# Fitting a minibinder to the SIS domain of CPE0189

The starting design is a 78-residue helical minibinder that rests its first and third helices against a largely helical surface. Its target is the SIS domain of CPE0189, an uncharacterized HTH-type transcriptional regulator from Clostridium perfringens. The structures and changes in binding described here are computational predictions, not experimental observations.

Target: CRDLIMNAKRVYFIGIGYSGIAATDINYKFMRIGFTTVPVTDSHTMVIMSSITNDDDVIVAISNSGTTKEVIKTVKQAKENGTKIITLTEDSDNPLRKLSDYELTYTSAETIFETGSISSKIPQIFLLDLLYTEVIKEMFS

Starting design: SMAVYRALARMAAVKLESLGRFFGDARPRMERMAADALERIRRIAERGGDSDEAMEEMIEEYIAFTHDLDRDLLRSLN

This is the structural model for those sequences.
Amino acid sequence: CRDLIMNAKRVYFIGIGYSGIAATDINYKFMRIGFTTVPVTDSHTMVIMSSITNDDDVIVAISNSGTTKEVIKTVKQAKENGTKIITLTEDSDNPLRKLSDYELTYTSAETIFETGSISSKIPQIFLLDLLYTEVIKEMFS
Amino acid sequence: SMAVYRALARMAAVKLESLGRFFGDARPRMERMAADALERIRRIAERGGDSDEAMEEMIEEYIAFTHDLDRDLLRSLN
């Protein structure tokens, strides 16, 4: 996953609701290290974005359930443009995960945490920060 | 709430371990930053119990810690 981000001309972080907050947060982290990144947290903006992305772009789609219609629609249109898709969802059989070129799921995070009482917000933060950390490691290795 | 704290503590440990070779002489400082943040998070967990508000505060403190750590790391690399 980090290799796709390292090679992308532009990275879009998309999400609705809390996932939009997570998208905005991780976008700032990547922007600070020199990536051209755009947070997209509004469904109208997502539709516009999907029409302008190309095969040089990467979308990181954040949806806990993997069933957020606006995110799914955006990803479907972007895939038609050749855009690479990374998804972050719970470990379930969901439509968004099926659209991804690379999927990140909470199963890996849940193994580390060993609990079912953790809110879905914590695994999202963990995986996004880990992705960012791996990118930093590659950039400055 | 203590489950949340333990999860966040493991997350902090993984992050520090993943970045370990990049800290150099700053490693003790980064470790102190993590310990201070986790102590603040633990106090929130003890004070707030199982409330959703306490969980949100703990998450916000962790996010702030990651921003501070990353900022200091980037400064040290430049």

The binder's Val4, Met11 and Val14 in helix 1, with Ile59, Tyr62 and Ile63 in helix 3, cover a hydrophobic patch formed by the target's Ile122, Ile125 and Phe126. Around it, the binder's Lys15, Glu56 and Asp70 form salt bridges with the target's Asp129, Lys121 and Lys29, respectively. Each variant is compared with the parent, the best design so far, and its changes are kept only if it ranks higher.

## Variant 1

What happens with aspartate in place of Lys15 and methionine in place of Arg71?

The variant ranks lower. In the parent, Lys15 pairs with the target's Asp129 and hydrogen-bonds to its Thr133, while Arg71 only grazes its Arg32. Setting one carboxylate against another plausibly turns attraction into repulsion, but there is no reliable model of this complex to check.

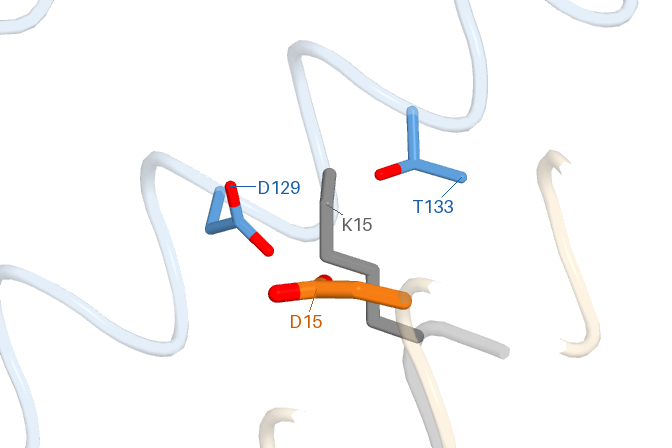
Aspartate in place of Lys15, with the old side chain gray, the new one orange, and the target's Asp129 and Thr133 blue. These views use one predicted model apiece and draw its polar contacts as dashes; only those that persist from model to model count as bonds in the text.

## Variant 2

How does the binder fare with glutamate in place of Arg21, proline in place of Glu56 and valine in place of Leu73?

It ranks about the same, though its placement is uncertain. Arg21 and Leu73 hardly reach the target, but Glu56 forms a salt bridge with the target's Lys121. Proline removes that charge and usually strains a helix, so the contacts do not explain this tolerance.

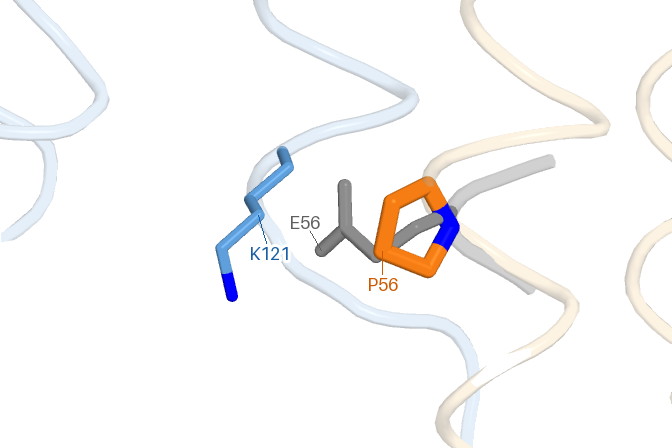
Proline in place of Glu56, with the target's Lys121.

## Variant 3

What of glutamate in place of Ala7, isoleucine in place of Val14, arginine in place of Tyr62 and serine in place of Asp70?

This is a poorer predicted binder, with no dependable docking position. Ala7, Val14 and Tyr62 lie against the target's Phe113, Phe126 and Ile125 in the parent. Bringing charges to that oily surface may be costly, as may losing the bridge from Asp70 to the target's Lys29.

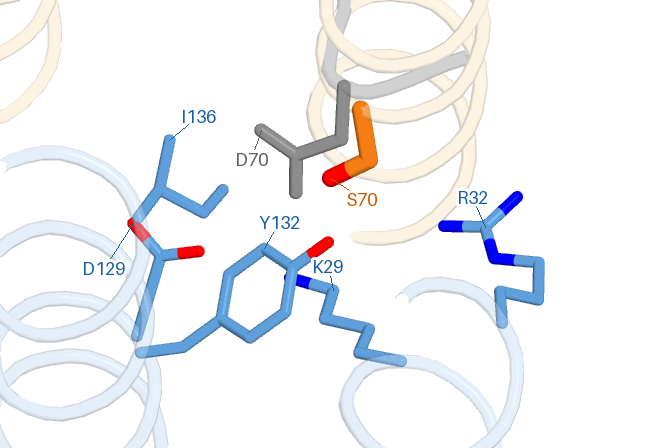
Serine in place of Asp70, overlaid on the parent's pose, with the target's Lys29, Asp129 and Tyr132.

## Variant 4

What does lysine in place of Leu74 do, near the end of helix 3?

It makes the design rank lower. Leu74 nestles against the target's Ile33 and Phe140. The new contacts cannot be modelled with confidence, but this single change suggests that the site prefers a hydrophobic side chain to a charged one.

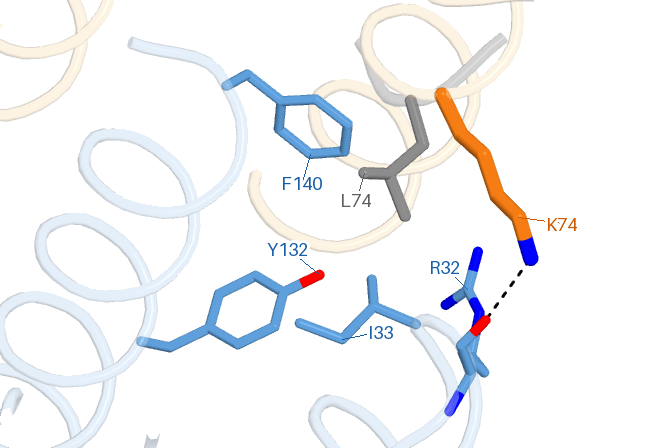
Lysine in place of Leu74, with the target's Ile33 and Phe140.

## Variant 5

Where does a design with tryptophan in place of both Ala7 and Val14, and isoleucine in place of Asp70, stand?

It ranks lower, and how it sits is unresolved. The parent's small side chains already reach the target's Phe113 and Phe126, so bulky indole rings may crowd them. Isoleucine also cannot pair with the target's Lys29 as aspartate does.

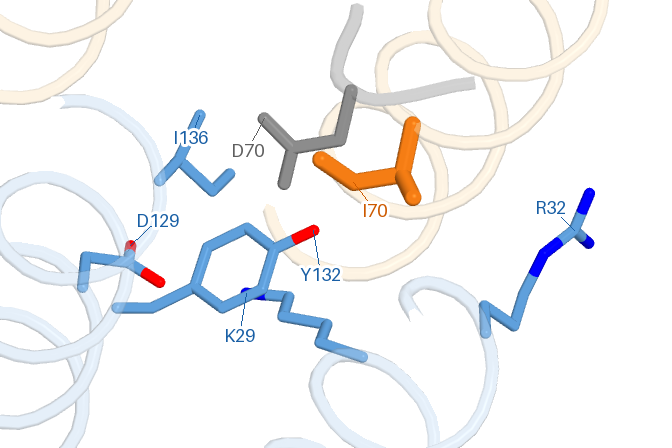
Isoleucine in place of Asp70, with the target's Lys29, Asp129 and Tyr132.

## Variant 6

What follows from glutamate in place of Met55, early in helix 3?

The result is a better predicted binder and becomes the parent. Met55 has no lasting contact, whereas Glu55 brushes the target's Ser119. Elsewhere, the binder's Arg6 gains a salt bridge to the target's Glu114. A polar side chain may suit this serine-bearing loop, although so light a touch is an incomplete explanation.

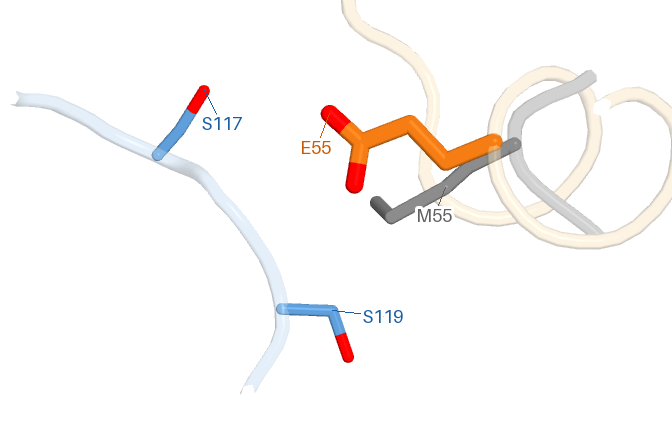
Glutamate in place of Met55, with the target's Ser117 and Ser119.

## Variant 7

How about tryptophan in place of Ala7, asparagine in place of Thr66 and methionine in place of Arg71?

The combination ranks lower and yields no trustworthy arrangement. Methionine removes a positive charge near the target's Arg32. Any relief may be outweighed by crowding of the target's Phe113, where Ala7 sits, or by disturbing the hydrogen bond from Thr66 to the target's Lys29.

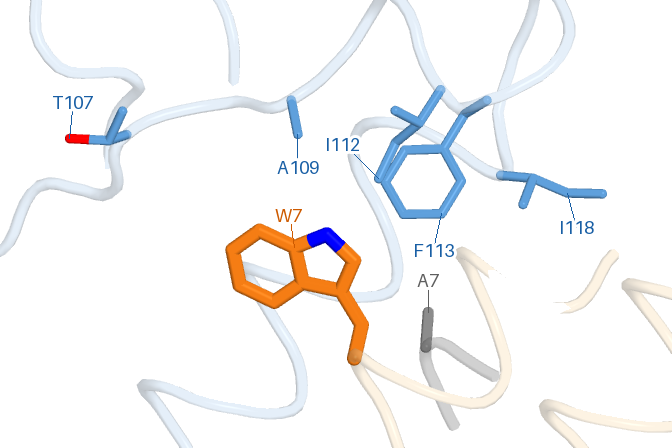
Tryptophan in place of Ala7, with the target's Ile112, Phe113 and Ile118.

## Variant 8

What is the effect of asparagine in place of Val4, near the start of helix 1?

The variant ranks higher, and Asn4 is carried forward. Like valine, it rests on the target's Ile122, but it adds a hydrogen bond to the backbone of the target's Ser119, probably anchoring the helix to that loop. The binder's Leu8 now meets Ile122 too. Glu55 settles against Ser119 and takes over from Glu56 the bridge to the target's Lys121, while Ile63 eases off the target's Ile125.

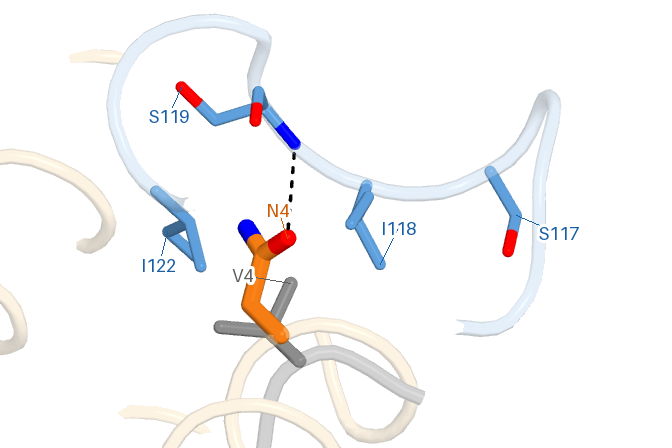
Asparagine in place of Val4, with the target's Ser119 and Ile122.

## Variant 9

What comes of valine in place of Asn4, threonine in place of Glu55, tyrosine in place of Ile63 and tryptophan in place of Arg71?

The design is a far poorer predicted binder and cannot be placed reliably. It gives up Asn4 and Glu55, which both hydrogen-bond to the target's Ser119 and each helped alone. That likely contributes, though large rings at the lightly engaged positions 63 and 71 could add to the loss.

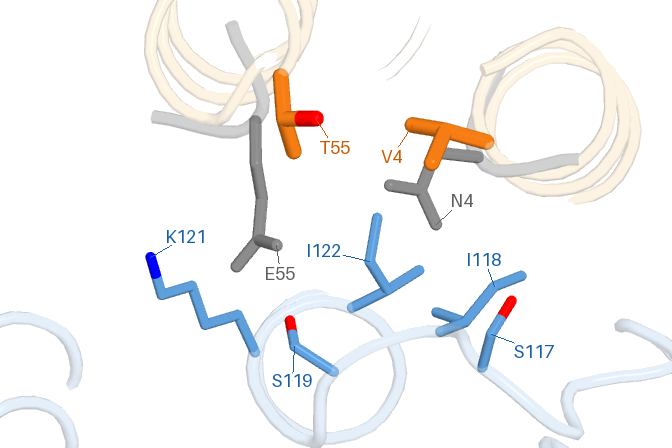
Valine in place of Asn4 and threonine in place of Glu55, with the target's Ser119, Lys121 and Ile122.

## Variant 10

What happens with aspartate in place of Glu56, one methylene shorter?

The ranking is essentially unchanged, so the parent stays. Asp56 forms a salt bridge with the target's Lys121, which Glu56 only skims, and Ile63 returns to the target's Ile125. Added contacts need not improve predicted binding.

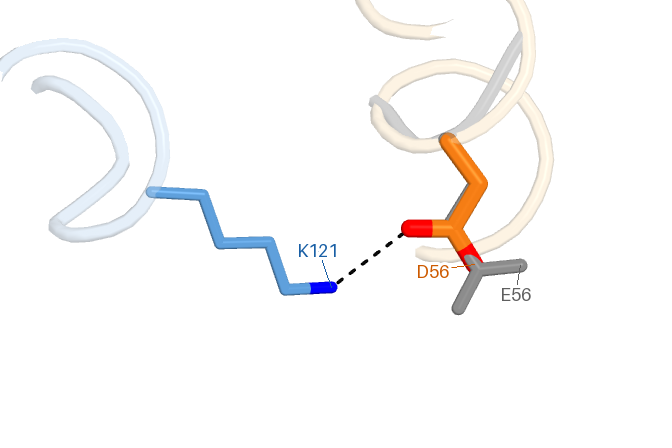
Aspartate in place of Glu56, with the target's Lys121.

## Variant 11

How does helix 3 take glutamine in place of Glu55, phenylalanine in place of Ile59, histidine in place of Thr66 and aspartate in place of Arg71?

The variant ranks lower, although each new residue finds partners on the target. Gln55 trades Ser119 and Lys121 for Ser117 and Ile118, Phe59 adds Ile122, His66 bonds to Asp129 instead of Lys29, and Asp71 pairs with Arg32. But the whole binder shifts: Asn4 leaves the target's Ser119 and Ile122, and Arg6 loses its bridge to the target's Glu114. The local gains seem not to cover those losses.

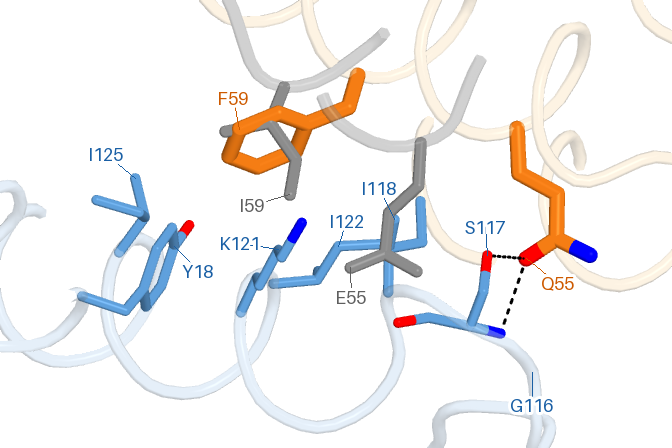
Phenylalanine in place of Ile59 and glutamine in place of Glu55, with the target's Ser117, Ile118, Lys121, Ile122 and Ile125.

## Variant 12

What about alanine in place of Arg6, phenylalanine in place of Tyr62, valine in place of Ile63 and tyrosine in place of Asp70?

This design ranks far lower, with its orientation in doubt. The changes at 62 and 63, beside the target's Ile125, are chemically mild. Likelier causes are the missing salt bridges from Arg6 and Asp70 to the target's Glu114 and Lys29, though neither is tested alone.

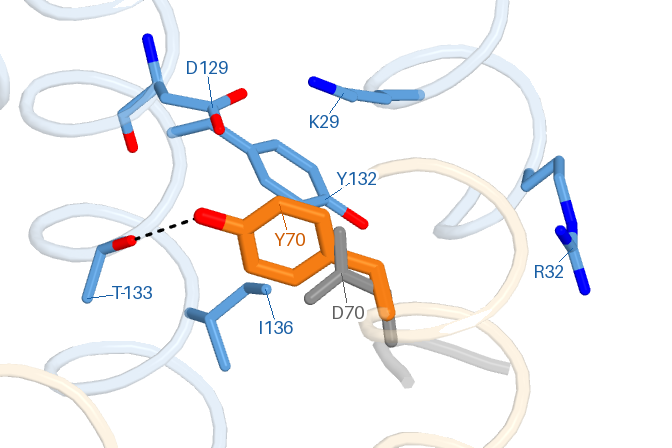
Tyrosine in place of Asp70, with the target's Lys29, Asp129 and Tyr132.

## Variant 13

Where do leucine in place of Ala3, glutamine in place of Arg6 and aspartate in place of Tyr62 lead?

They give a far poorer predicted binder, with no well-defined complex. Leucine adds bulk where Ala3 just reaches the target's Ser117 and Ile118. Glutamine lacks the charge to pair with the target's Glu114, and aspartate replaces a ring resting on its Ile125. Any of these could contribute.

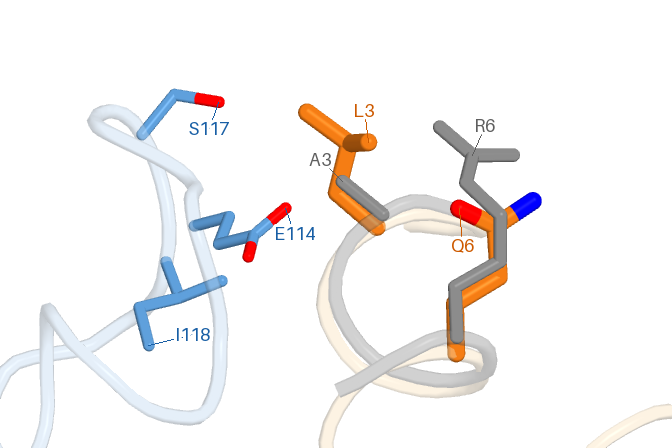
Leucine in place of Ala3 and glutamine in place of Arg6, with the target's Glu114, Ser117 and Ile118.

## Variant 14

What results from tryptophan in place of Phe23, proline in place of Gly24, glutamate in place of Asp52 and leucine in place of Ile63?

The variant ranks higher, and all four changes are kept. From the loop after helix 1, where Phe23 has no stable partner, Trp23 reaches the target's Lys137 and Phe140. Neighboring Phe22 trades Phe140 for the target's Ser141. Leu63 lies more fully against the target's Asp25 and Ile125, although Ile59 leaves the latter, and Glu56 regains its salt bridge. Pro24 and Glu52 stay off the interface. Fuller packing is a reasonable explanation, but the credit cannot be assigned to one change.

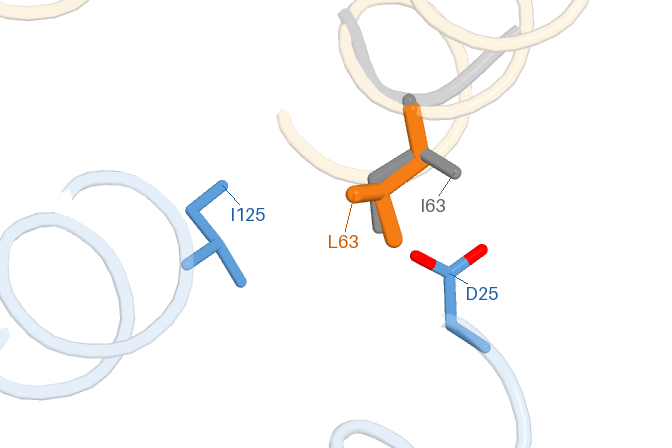
Leucine in place of Ile63, with the target's Asp25 and Ile125.

## Variant 15

How does the design respond to histidine in place of both Phe22 and Ala26, and aspartate in place of Glu56?

It is a better predicted binder and the new parent. His22 gives up the target's Ser141 but stays against its Lys137, adding a hydrogen bond to that residue's backbone. Ala7 gains contact with the target's Ile122. His26, in helix 2, has no steady partner, and Asp56, neutral alone earlier, preserves the bridge to the target's Lys121. The new hydrogen bond may matter, but it is not isolated.

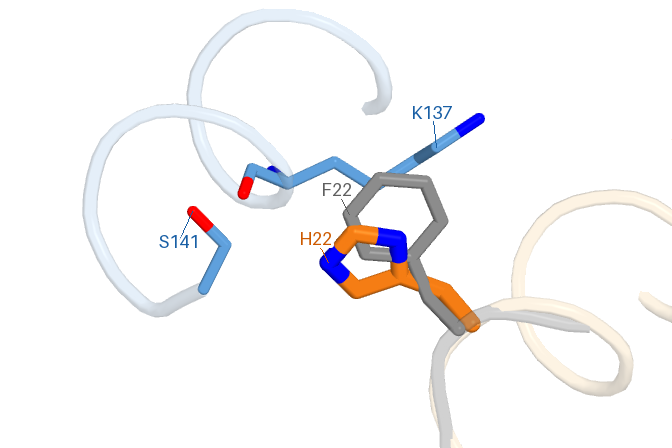
Histidine in place of Phe22, with the target's Lys137 and Ser141.

## Variant 16

What do asparagine in place of Met2 and arginine in place of Ala64 bring?

The pair ranks higher and is carried forward. Neither position holds onto the target before or after. Elsewhere, Ala7 loses its packing against the target's Ile118, Arg10 its hydrogen bond to the target's Ile112 backbone, and Glu55 its bridge to the target's Lys121. The contacts do not account for this gain.

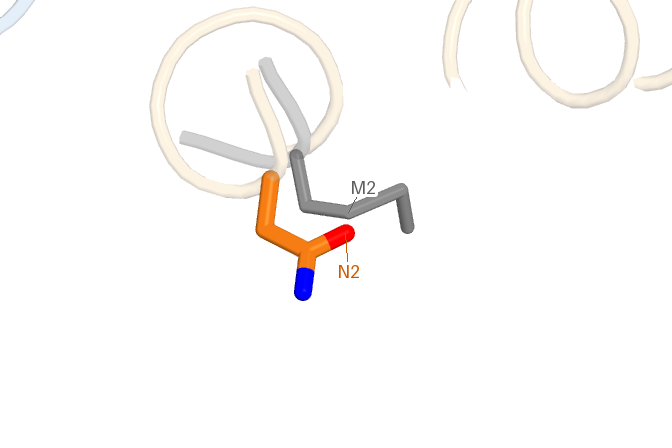
Asparagine in place of Met2, with no target residue near enough to show.

## Variant 17

What happens with histidine in place of Lys15, valine in place of Ser18 and serine in place of Glu55?

The variant ranks far lower. His15 hydrogen-bonds to the target's Asp129 but makes no salt bridge. Val18 touches the target's Lys137 without serine's hydrogen bond, and Ser55 lets go of its Ser119. The binder's His22 also loses its hydrogen bond, and Asp70 its salt bridge. Some new contacts along helix 1 apparently cannot replace these polar links.

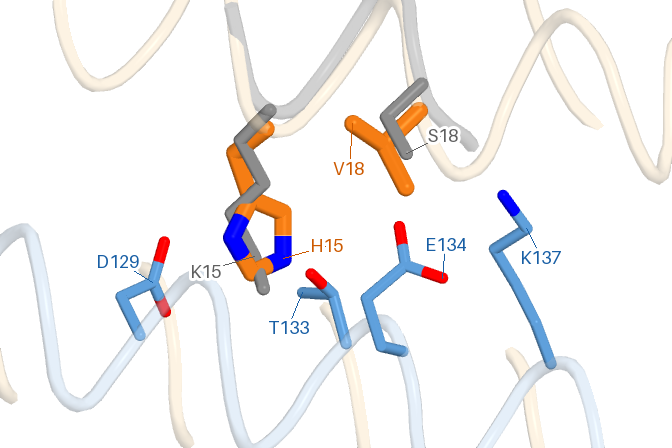
Histidine in place of Lys15 and valine in place of Ser18, with the target's Asp129, Thr133 and Lys137.

## Variant 18

What does a charge reversal do, with glutamate in place of Arg71?

The variant ranks about level with the parent and is not kept. A like-charge encounter with the target's Arg32 becomes a salt bridge, but the binder's His67 loses its hydrogen bond and packing with the target's Asp25. The effects may cancel.

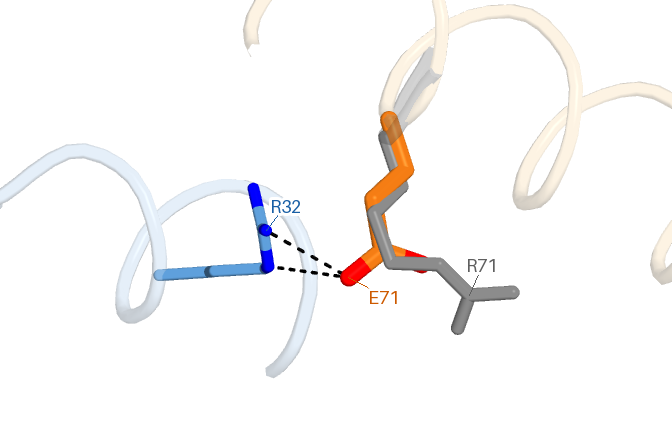
Glutamate in place of Arg71, with the target's Arg32.

## What this target wants from a binder

The best design is variant 16, a far better predicted binder than the start. It accumulates Asn2, Asn4, His22, Trp23, Pro24, His26, Glu52, Glu55, Asp56, Leu63 and Arg64, and its interface is modelled with confidence.

Final design: SNANYRALARMAAVKLESLGRHWPDHRPRMERMAADALERIRRIAERGGDSEEAEDEMIEEYLRFTHDLDRDLLRSLN

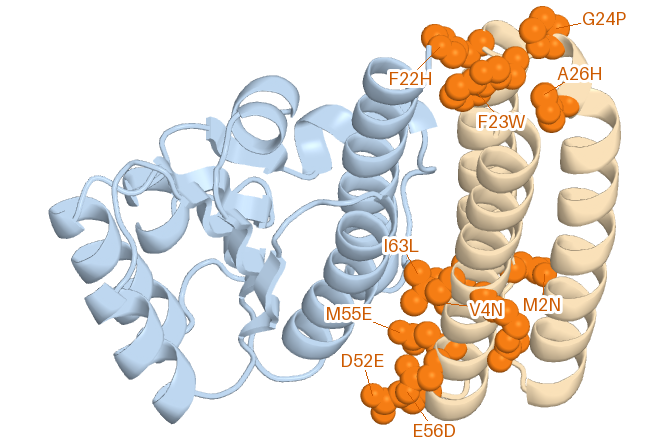
The final complex, with the target pale blue, the binder pale orange and side chains that differ from the start as orange spheres.

The predictions favor a hydrophobic center, with binder positions 7, 8, 11, 14, 59, 62 and 63 covering the target's Phe113, Ile122, Ile125 and Phe126, while Leu74 and Trp23 meet its Phe140. Around this they favor matched polar groups. The clearest evidence is for Asn4 and Glu55 beside the target's Ser119. Combined changes also support Arg6, Lys15 and Asp70 opposite the target's Glu114, Asp129 and Lys29, and hydrogen-bonding side chains at 18 and 22 for its Lys137.

The predictions disfavor lysine at binder position 74, along with combinations that put bulk at 7 and 14, place charge at 7 and 62, or strip away those polar partners. Positions 56 and 71 appear more forgiving: a new salt bridge at either leaves the ranking about the same, so a contact is best judged alongside what happens across the rest of the interface.